A phenylalanine on a helix of TusB, a sulfurtransferase complex subunit from a Candidatus Bathyarchaeota archaeon, offered its aromatic ring to a nanobody. The site ran along this helix and onto neighbouring strands and loops. All structures were computed, and each effect came from comparing predicted interfaces rather than from measurement.

Target sequence: MKLIVLNTHDKDILEKTMNSKADLLLMQDAVLFCNNGRKDAPEFGDRKVYALKVDMEKRGLSNRMVDGIELIDYDGMVDLLFSEYTVVNL

Starting nanobody: DVQLQESGGGLVQAGGSLRLSCAASGSVLSFLVLGWWRQAPGKEREFVARIIIGVSIKLADSVKGRFTISIDSAENTLALQMNRLKPEDTAVYYCFAYQNGRYWGQGTQVTVSS

Structure prediction before any mutation:
Amino acid sequence: MKLIVLNTHDKDILEKTMNSKADLLLMQDAVLFCNNGRKDAPEFGDRKVYALKVDMEKRGLSNRMVDGIELIDYDGMVDLLFSEYTVVNL
Amino acid sequence: DVQLQESGGGLVQAGGSLRLSCAASGSVLSFLVLGWWRQAPGKEREFVARIIIGVSIKLADSVKGRFTISIDSAENTLALQMNRLKPEDTAVYYCFAYQNGRYWGQGTQVTVSS
Repeated sequence: MKLIVLNTHDKDILEKTMNSKADLLLMQDAVLFCNNGRKDAPEFGDRKVYALKVDMEKRGLSNRMVDGIELIDYDGMVDLLFSEYTVVNL
Repeated sequence: DVQLQESGGGLVQAGGSLRLSCAASGSVLSFLVLGWWRQAPGKEREFVARIIIGVSIKLADSVKGRFTISIDSAENTLALQMNRLKPEDTAVYYCFAYQNGRYWGQGTQVTVSS
């Protein structure tokens, strides 16, 4: 299993992940991809998508989140980072 | 590029203490997570303790009250103080870090004799 960690709201970097079936962990500005108010919101398909809760809250996105995103706290983040996943930062 | 190096392992009698250190290339405070895992012969690697920088500290239930994890800013090291050691604490102890990826040290042997 592969987990790709994204920290930036960079569409070119997100596009590089589309050829894999890797699950996503969104942190910092990358949580902006979860905003349901944008017409250019990405489609995540069958991938599991996790978003760091504190980063969503700091950006006012808690009530504007696309469906299917799992919010995690810092402890959940560490559990993912040290799970059976192969972790890649982009 | 991150390099981690453990030190401080050795042979100790049950009930004794050891202090492990982990040196990192660059500042230890630049990481998001620092911690320790261990692996006993014939067992899977298991969590011991972690620091999420500026957020929290967590210890495995089996070491709570006996082990303390800390950062020594002056030495630029991650430390694990191990008190009241038991034979079941015998393992190779690995420093780990997360920043832009997961990083592991090479490990240091701790042996606790009965």

Residues are numbered sequentially along each chain, without an antibody scheme. The binder's Trp37, Phe96 and Trp104 rested on that phenylalanine, the target's Phe82. Every replacement was made in the binder, beginning from the reference, the best design so far.

## Variant 1: positions 50 and 98

Replacing arginine 50 with glycine and tyrosine 98 with glutamate was predicted to diminish binding. Arg50 had formed a salt bridge with target Asp75, while Tyr98 had lain against target Leu81 and hydrogen-bonded to Asn89. The variant could not be placed reliably, and either loss might have been responsible.

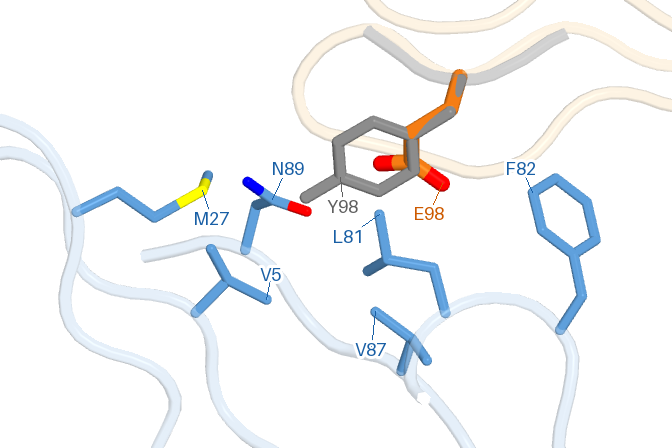
Tyrosine 98 (gray) to glutamate (orange), overlaid on the earlier pose, with target Leu81, Val87 and Asn89 in blue. Throughout, dashed lines are the polar contacts of just the one model drawn; only those that persist from model to model count as bonds in the text.

## Variant 2: positions 96 and 98

With phenylalanine 96 changed to tryptophan and tyrosine 98 to aspartate, computed binding went down. No dependable pose emerged. A larger ring may have crowded target Phe82, or a short acid may have been a poor partner for target Leu81.

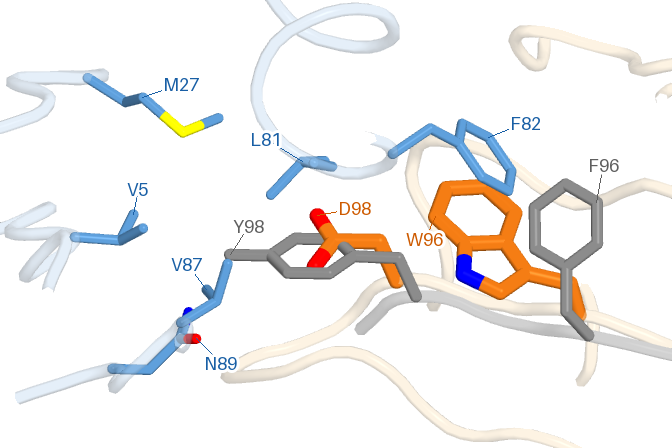
Phenylalanine 96 to tryptophan and tyrosine 98 to aspartate, with target Leu81, Phe82 and Asn89.

## Variant 3: positions 50 and 98

Arginine 50 to glutamate, with tyrosine 98 to tryptophan, scored below the reference. The pose was uncertain, but glutamate could have repelled target Asp75, and tryptophan lacked the hydroxyl that presumably reached target Asn89.

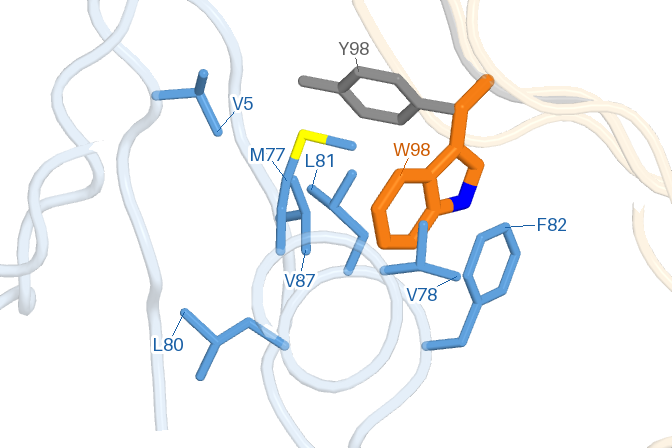
Tyrosine 98 to tryptophan, overlaid on the earlier pose, with target Met77, Leu81 and Val87.

## Variant 4: positions 32 and 52

The modelled interface deteriorated when leucine 32 became asparagine and isoleucine 52 became methionine. Leu32, in CDR1, had touched target Met77, and Ile52, in CDR2, had covered target Tyr74 and Val78. Without a trustworthy pose, the cause remained open.

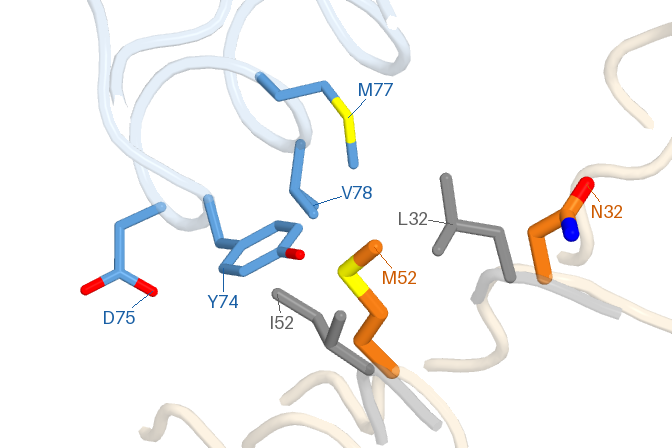
Leucine 32 to asparagine and isoleucine 52 to methionine, with target Tyr74, Met77 and Val78.

## Variant 5: positions 33 and 98

Valine 33 to alanine, together with tyrosine 98 to aspartate, was predicted to diminish binding. The placement was again unreliable. Both replacements removed nonpolar surface that had met the target's helix, at Val78 and Leu81 respectively.

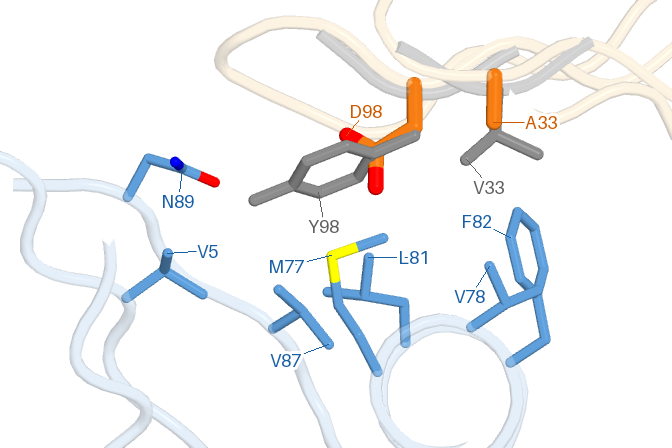
Valine 33 to alanine and tyrosine 98 to aspartate, overlaid on the earlier pose, with target Val78, Leu81 and Asn89.

## Variant 6: positions 33 and 102

After valine 33 was changed to leucine and arginine 102 to lysine, computed binding went up. Leu33 only grazed target Val78 and Leu81. Lys102, in CDR3, kept arginine's hydrogen bond to the backbone of target Leu81 and leaned on that residue, but gave up Tyr85, Phe82 and Val87. These contacts did not explain the gain. Both replacements entered the reference.

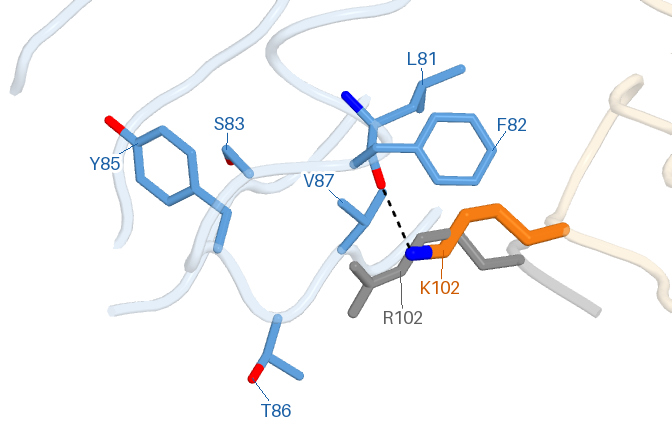
Arginine 102 to lysine, with target Leu81, Phe82, Tyr85 and Val87.

## Variant 7: position 53

Isoleucine 53 to arginine was predicted to boost binding. Neither side chain touched the target consistently, so no direct contact accounted for the result. A charged residue may simply have suited this CDR2 position better than a hydrophobic one. Arg53 was carried forward.

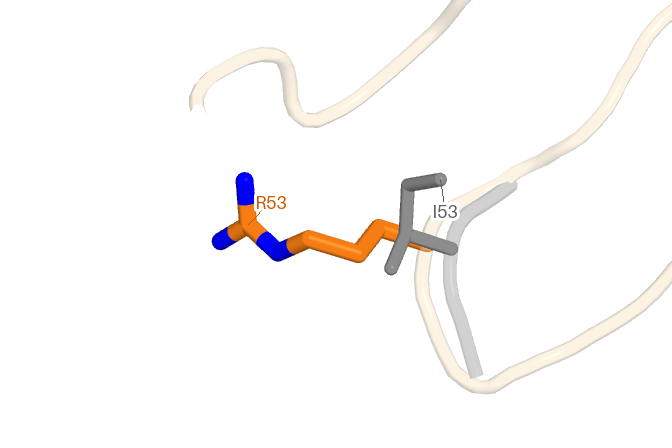
Isoleucine 53 to arginine, with no target residue near enough to be drawn.

## Variant 8: positions 32 and 33

Leucine 32 to tyrosine, with leucine 33 to alanine, scored far below the reference. Tyr32 kept target Met77 but traded Tyr74 for Met27, while Ala33 lost hold of target Val78. Alanine was probably too short, although the bulky tyrosine could have shared the blame.

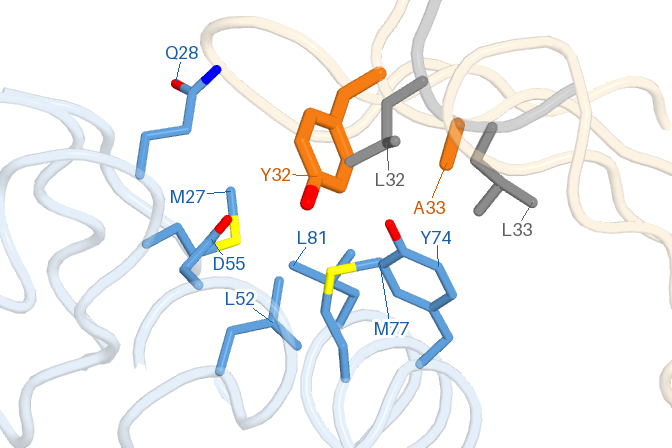
Leucine 32 to tyrosine and leucine 33 to alanine, with target Met27, Tyr74 and Met77.

## Variant 9: position 52

Isoleucine 52 to asparagine left computed binding essentially unchanged. Asn52 still lay against target Tyr74, and the binder's Arg53 gained a salt bridge to target Asp55, though near the like charge of target Lys58. Packing loosened at binder Leu32, Val55 and Lys102, perhaps cancelling any benefit. The reference kept Ile52.

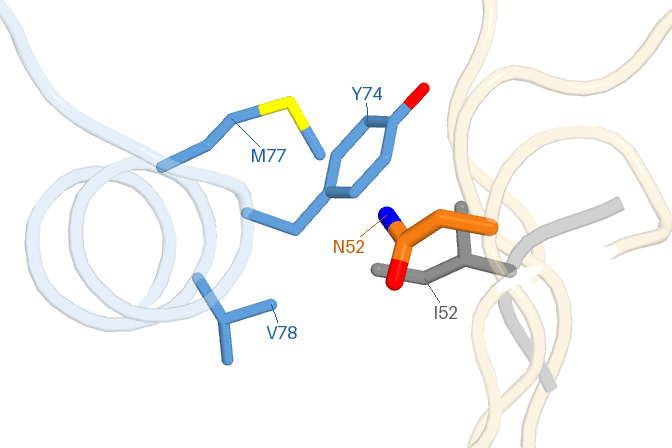
Isoleucine 52 to asparagine, with target Tyr74, Met77 and Val78.

## Variant 10: positions 33 and 55

When leucine 33 reverted to valine and valine 55 became isoleucine, the modelled interface deteriorated. The new side chains met the same target residues as the old, Val78 and Tyr74 respectively. The contacts offered no clear explanation, and neither replacement was tested alone.

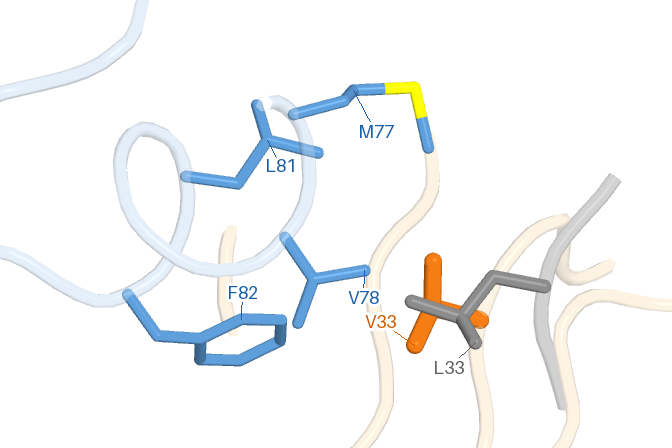
Leucine 33 to valine, with target Val78, Leu81 and Phe82.

## Variant 11: positions 32 and 52

Leucine 32 to aspartate, combined with isoleucine 52 to asparagine, sent computed binding sharply up. Asp32 kept target Met77 while releasing Tyr74, which binder Asn52 still touched and Arg50 now joined. Arg53 reached target Gln28 and formed a salt bridge with Asp55.

Because Asn52 alone had been neutral, Asp32 appeared to make the difference, at least in its company. Aspartate formed no salt bridge of its own, so it may have helped by letting the neighbouring loop settle differently. This variant became the reference.

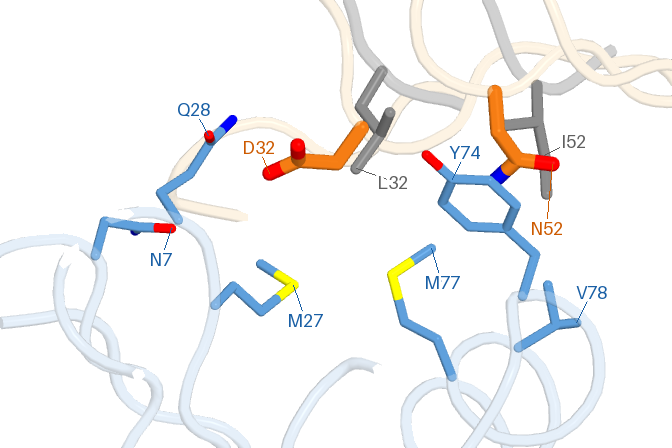
Leucine 32 to aspartate and isoleucine 52 to asparagine, with target Gln28, Tyr74 and Met77.

## Variant 12: position 58

Changing the binder's lysine 58 to aspartate was predicted to diminish binding greatly. The lysine had lain against target Asp75 in a salt bridge, and the variant had no reliable pose. Turning that attraction into repulsion was the likely cause.

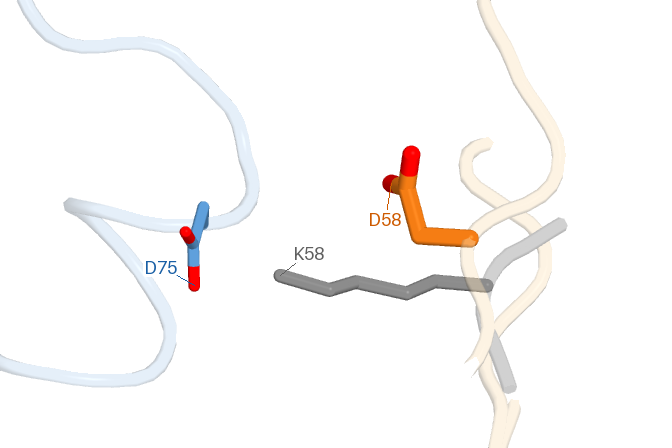
Binder lysine 58 to aspartate, with target Asp75.

## Variant 13: positions 52 and 58

With asparagine 52 replaced by threonine and lysine 58 by methionine, the modelled interface deteriorated markedly. Thr52 stayed on target Tyr74, but Met58 merely brushed target Asp75. Methionine kept much of lysine's length without its charge, suggesting that the charge mattered, although threonine could also have contributed.

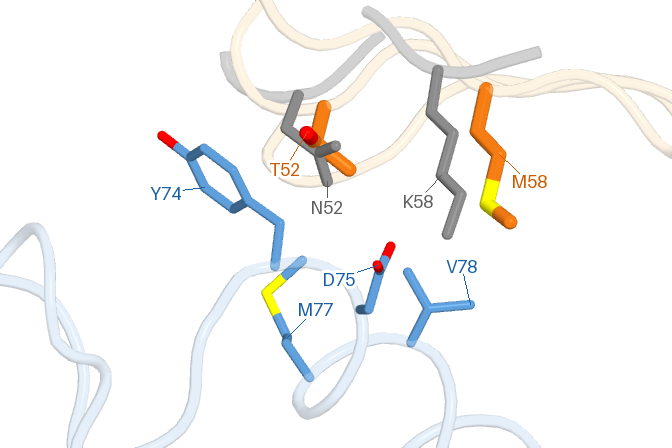
Asparagine 52 to threonine and lysine 58 to methionine, with target Tyr74 and Asp75.

## Variant 14: positions 52 and 53

Asparagine 52 to leucine, with arginine 53 to tryptophan, scored far below the reference. Both new side chains packed against target Tyr74 and Met77, but the binder shifted. The salt bridge to target Asp55 disappeared, as did hydrogen bonds from binder Tyr98 to target Asn89 and binder Asn100 to target Asn7. The added hydrophobic contact apparently could not repay these losses.

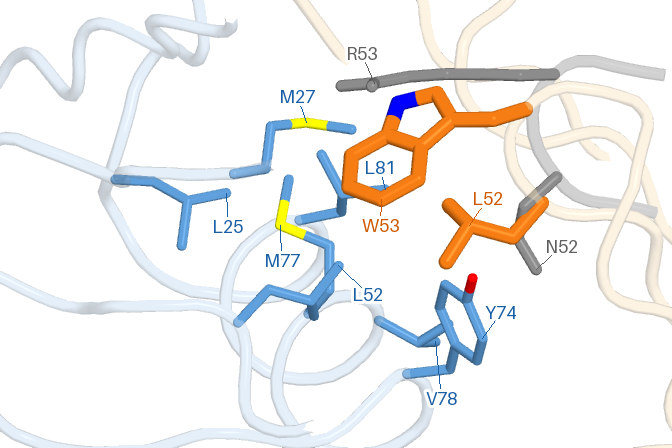
Asparagine 52 to leucine and arginine 53 to tryptophan, the old binder overlaid on the new pose, with target Met27, Tyr74 and Met77.

## Variant 15: positions 50 and 53

Computed binding went down steeply when arginine 50 became aspartate and arginine 53 became lysine. No convincing pose was found. Lys53 preserved a positive charge for target Asp55, so the likelier culprit was Asp50, an acid placed where arginine had paired with target Asp75.

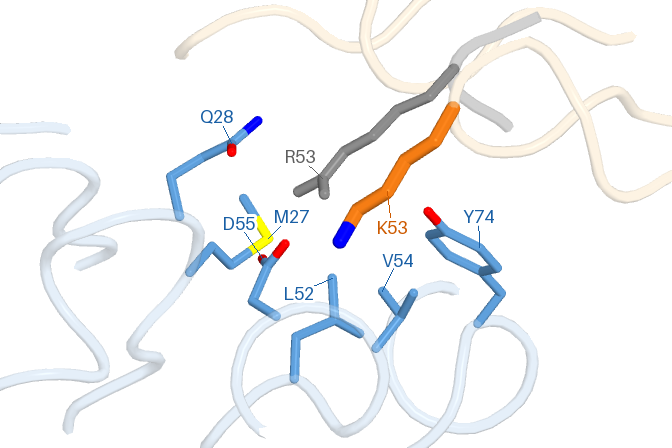
Arginine 53 to lysine, overlaid on the earlier pose, with target Gln28, Asp55 and Tyr74.

## Variant 16: positions 58 and 98

Lysine 58 to asparagine, with tyrosine 98 to tryptophan, was predicted to diminish binding. Asn58 hardly reached target Asp75. Trp98 spread across target Val5, Met77, Leu81 and Val87 but lost the hydrogen bond to Asn89. Broader packing evidently did not offset the missing polar interactions.

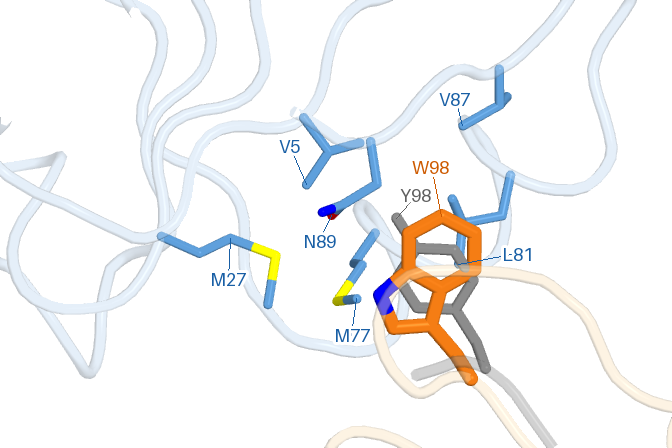
Tyrosine 98 to tryptophan, with target Val5, Met77, Leu81, Val87 and Asn89.

## Variant 17: position 52

Asparagine 52 to tryptophan made the modelled interface deteriorate severely. The ring extended beyond target Tyr74 to Met77 and Val78, while binder Arg53 left target Gln28 and binder Lys102 left target Val87. So large a side chain probably disturbed the fit of its neighbours.

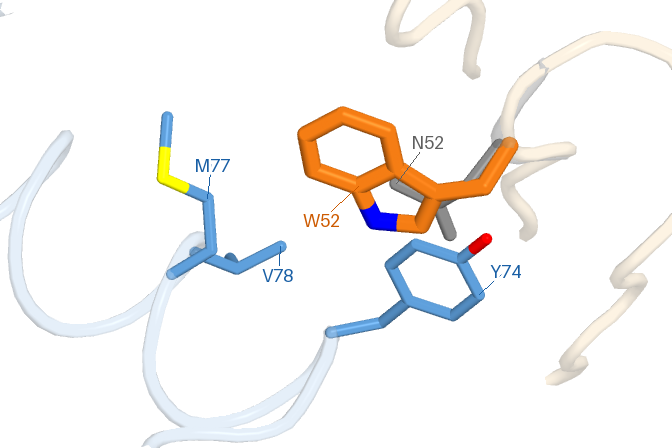
Asparagine 52 to tryptophan, with target Tyr74, Met77 and Val78.

## Variant 18: position 50

Arginine 50 to phenylalanine scored far below the reference, and its pose was uncertain. Arginine had both packed on target Tyr74 and paired with Asp75. An aromatic ring could in principle supply the packing but not the charge, which pointed to the salt bridge as essential.

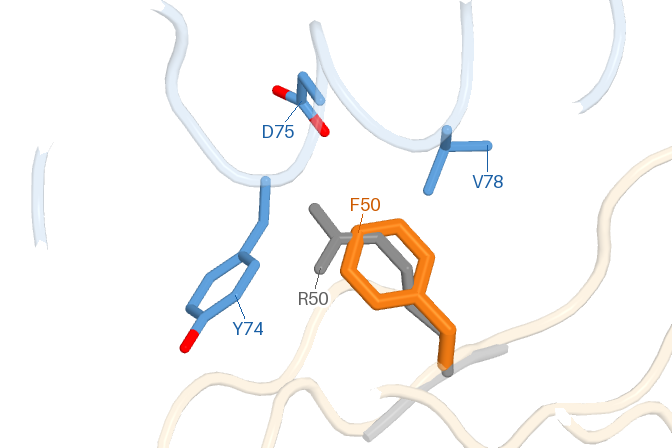
Arginine 50 to phenylalanine, overlaid on the earlier pose, with target Tyr74, Asp75 and Val78.

## What the predictions favored

Variant 11 was the best design overall, scoring far above the start with a confidently modelled interface. It carried Asp32, Leu33, Asn52, Arg53 and Lys102.

Final nanobody: DVQLQESGGGLVQAGGSLRLSCAASGSVLSFDLLGWWRQAPGKEREFVARINRGVSIKLADSVKGRFTISIDSAENTLALQMNRLKPEDTAVYYCFAYQNGKYWGQGTQVTVSS

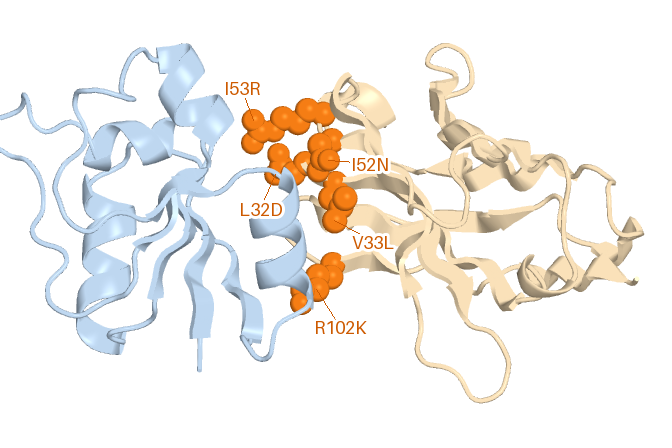
The final complex, with the target pale blue, the binder pale orange and side chains that differ from the start as orange spheres.

The predictions favored positive charge at binder positions 50 and 58, facing target Asp75, and arginine at 53, within reach of target Asp55. Binder Trp37, Phe96 and Trp104 covered target Phe82, though none was tested alone. Tyrosine at 98 combined packing on target Leu81 with a hydrogen bond to Asn89, while Lys102 held the backbone of Leu81. Near target Tyr74, Met77 and Val78, the preferred set was compact, polar Asp32 and Asn52 beside hydrophobic Leu33.

The models argued against acidic or uncharged residues opposite target Asp75, and against bulky rings at binder position 52. Variants that replaced Tyr98 or shortened position 33 also fared worse, always alongside another replacement. On this surface, extra hydrophobic contact was not predicted to compensate for lost salt bridges and hydrogen bonds.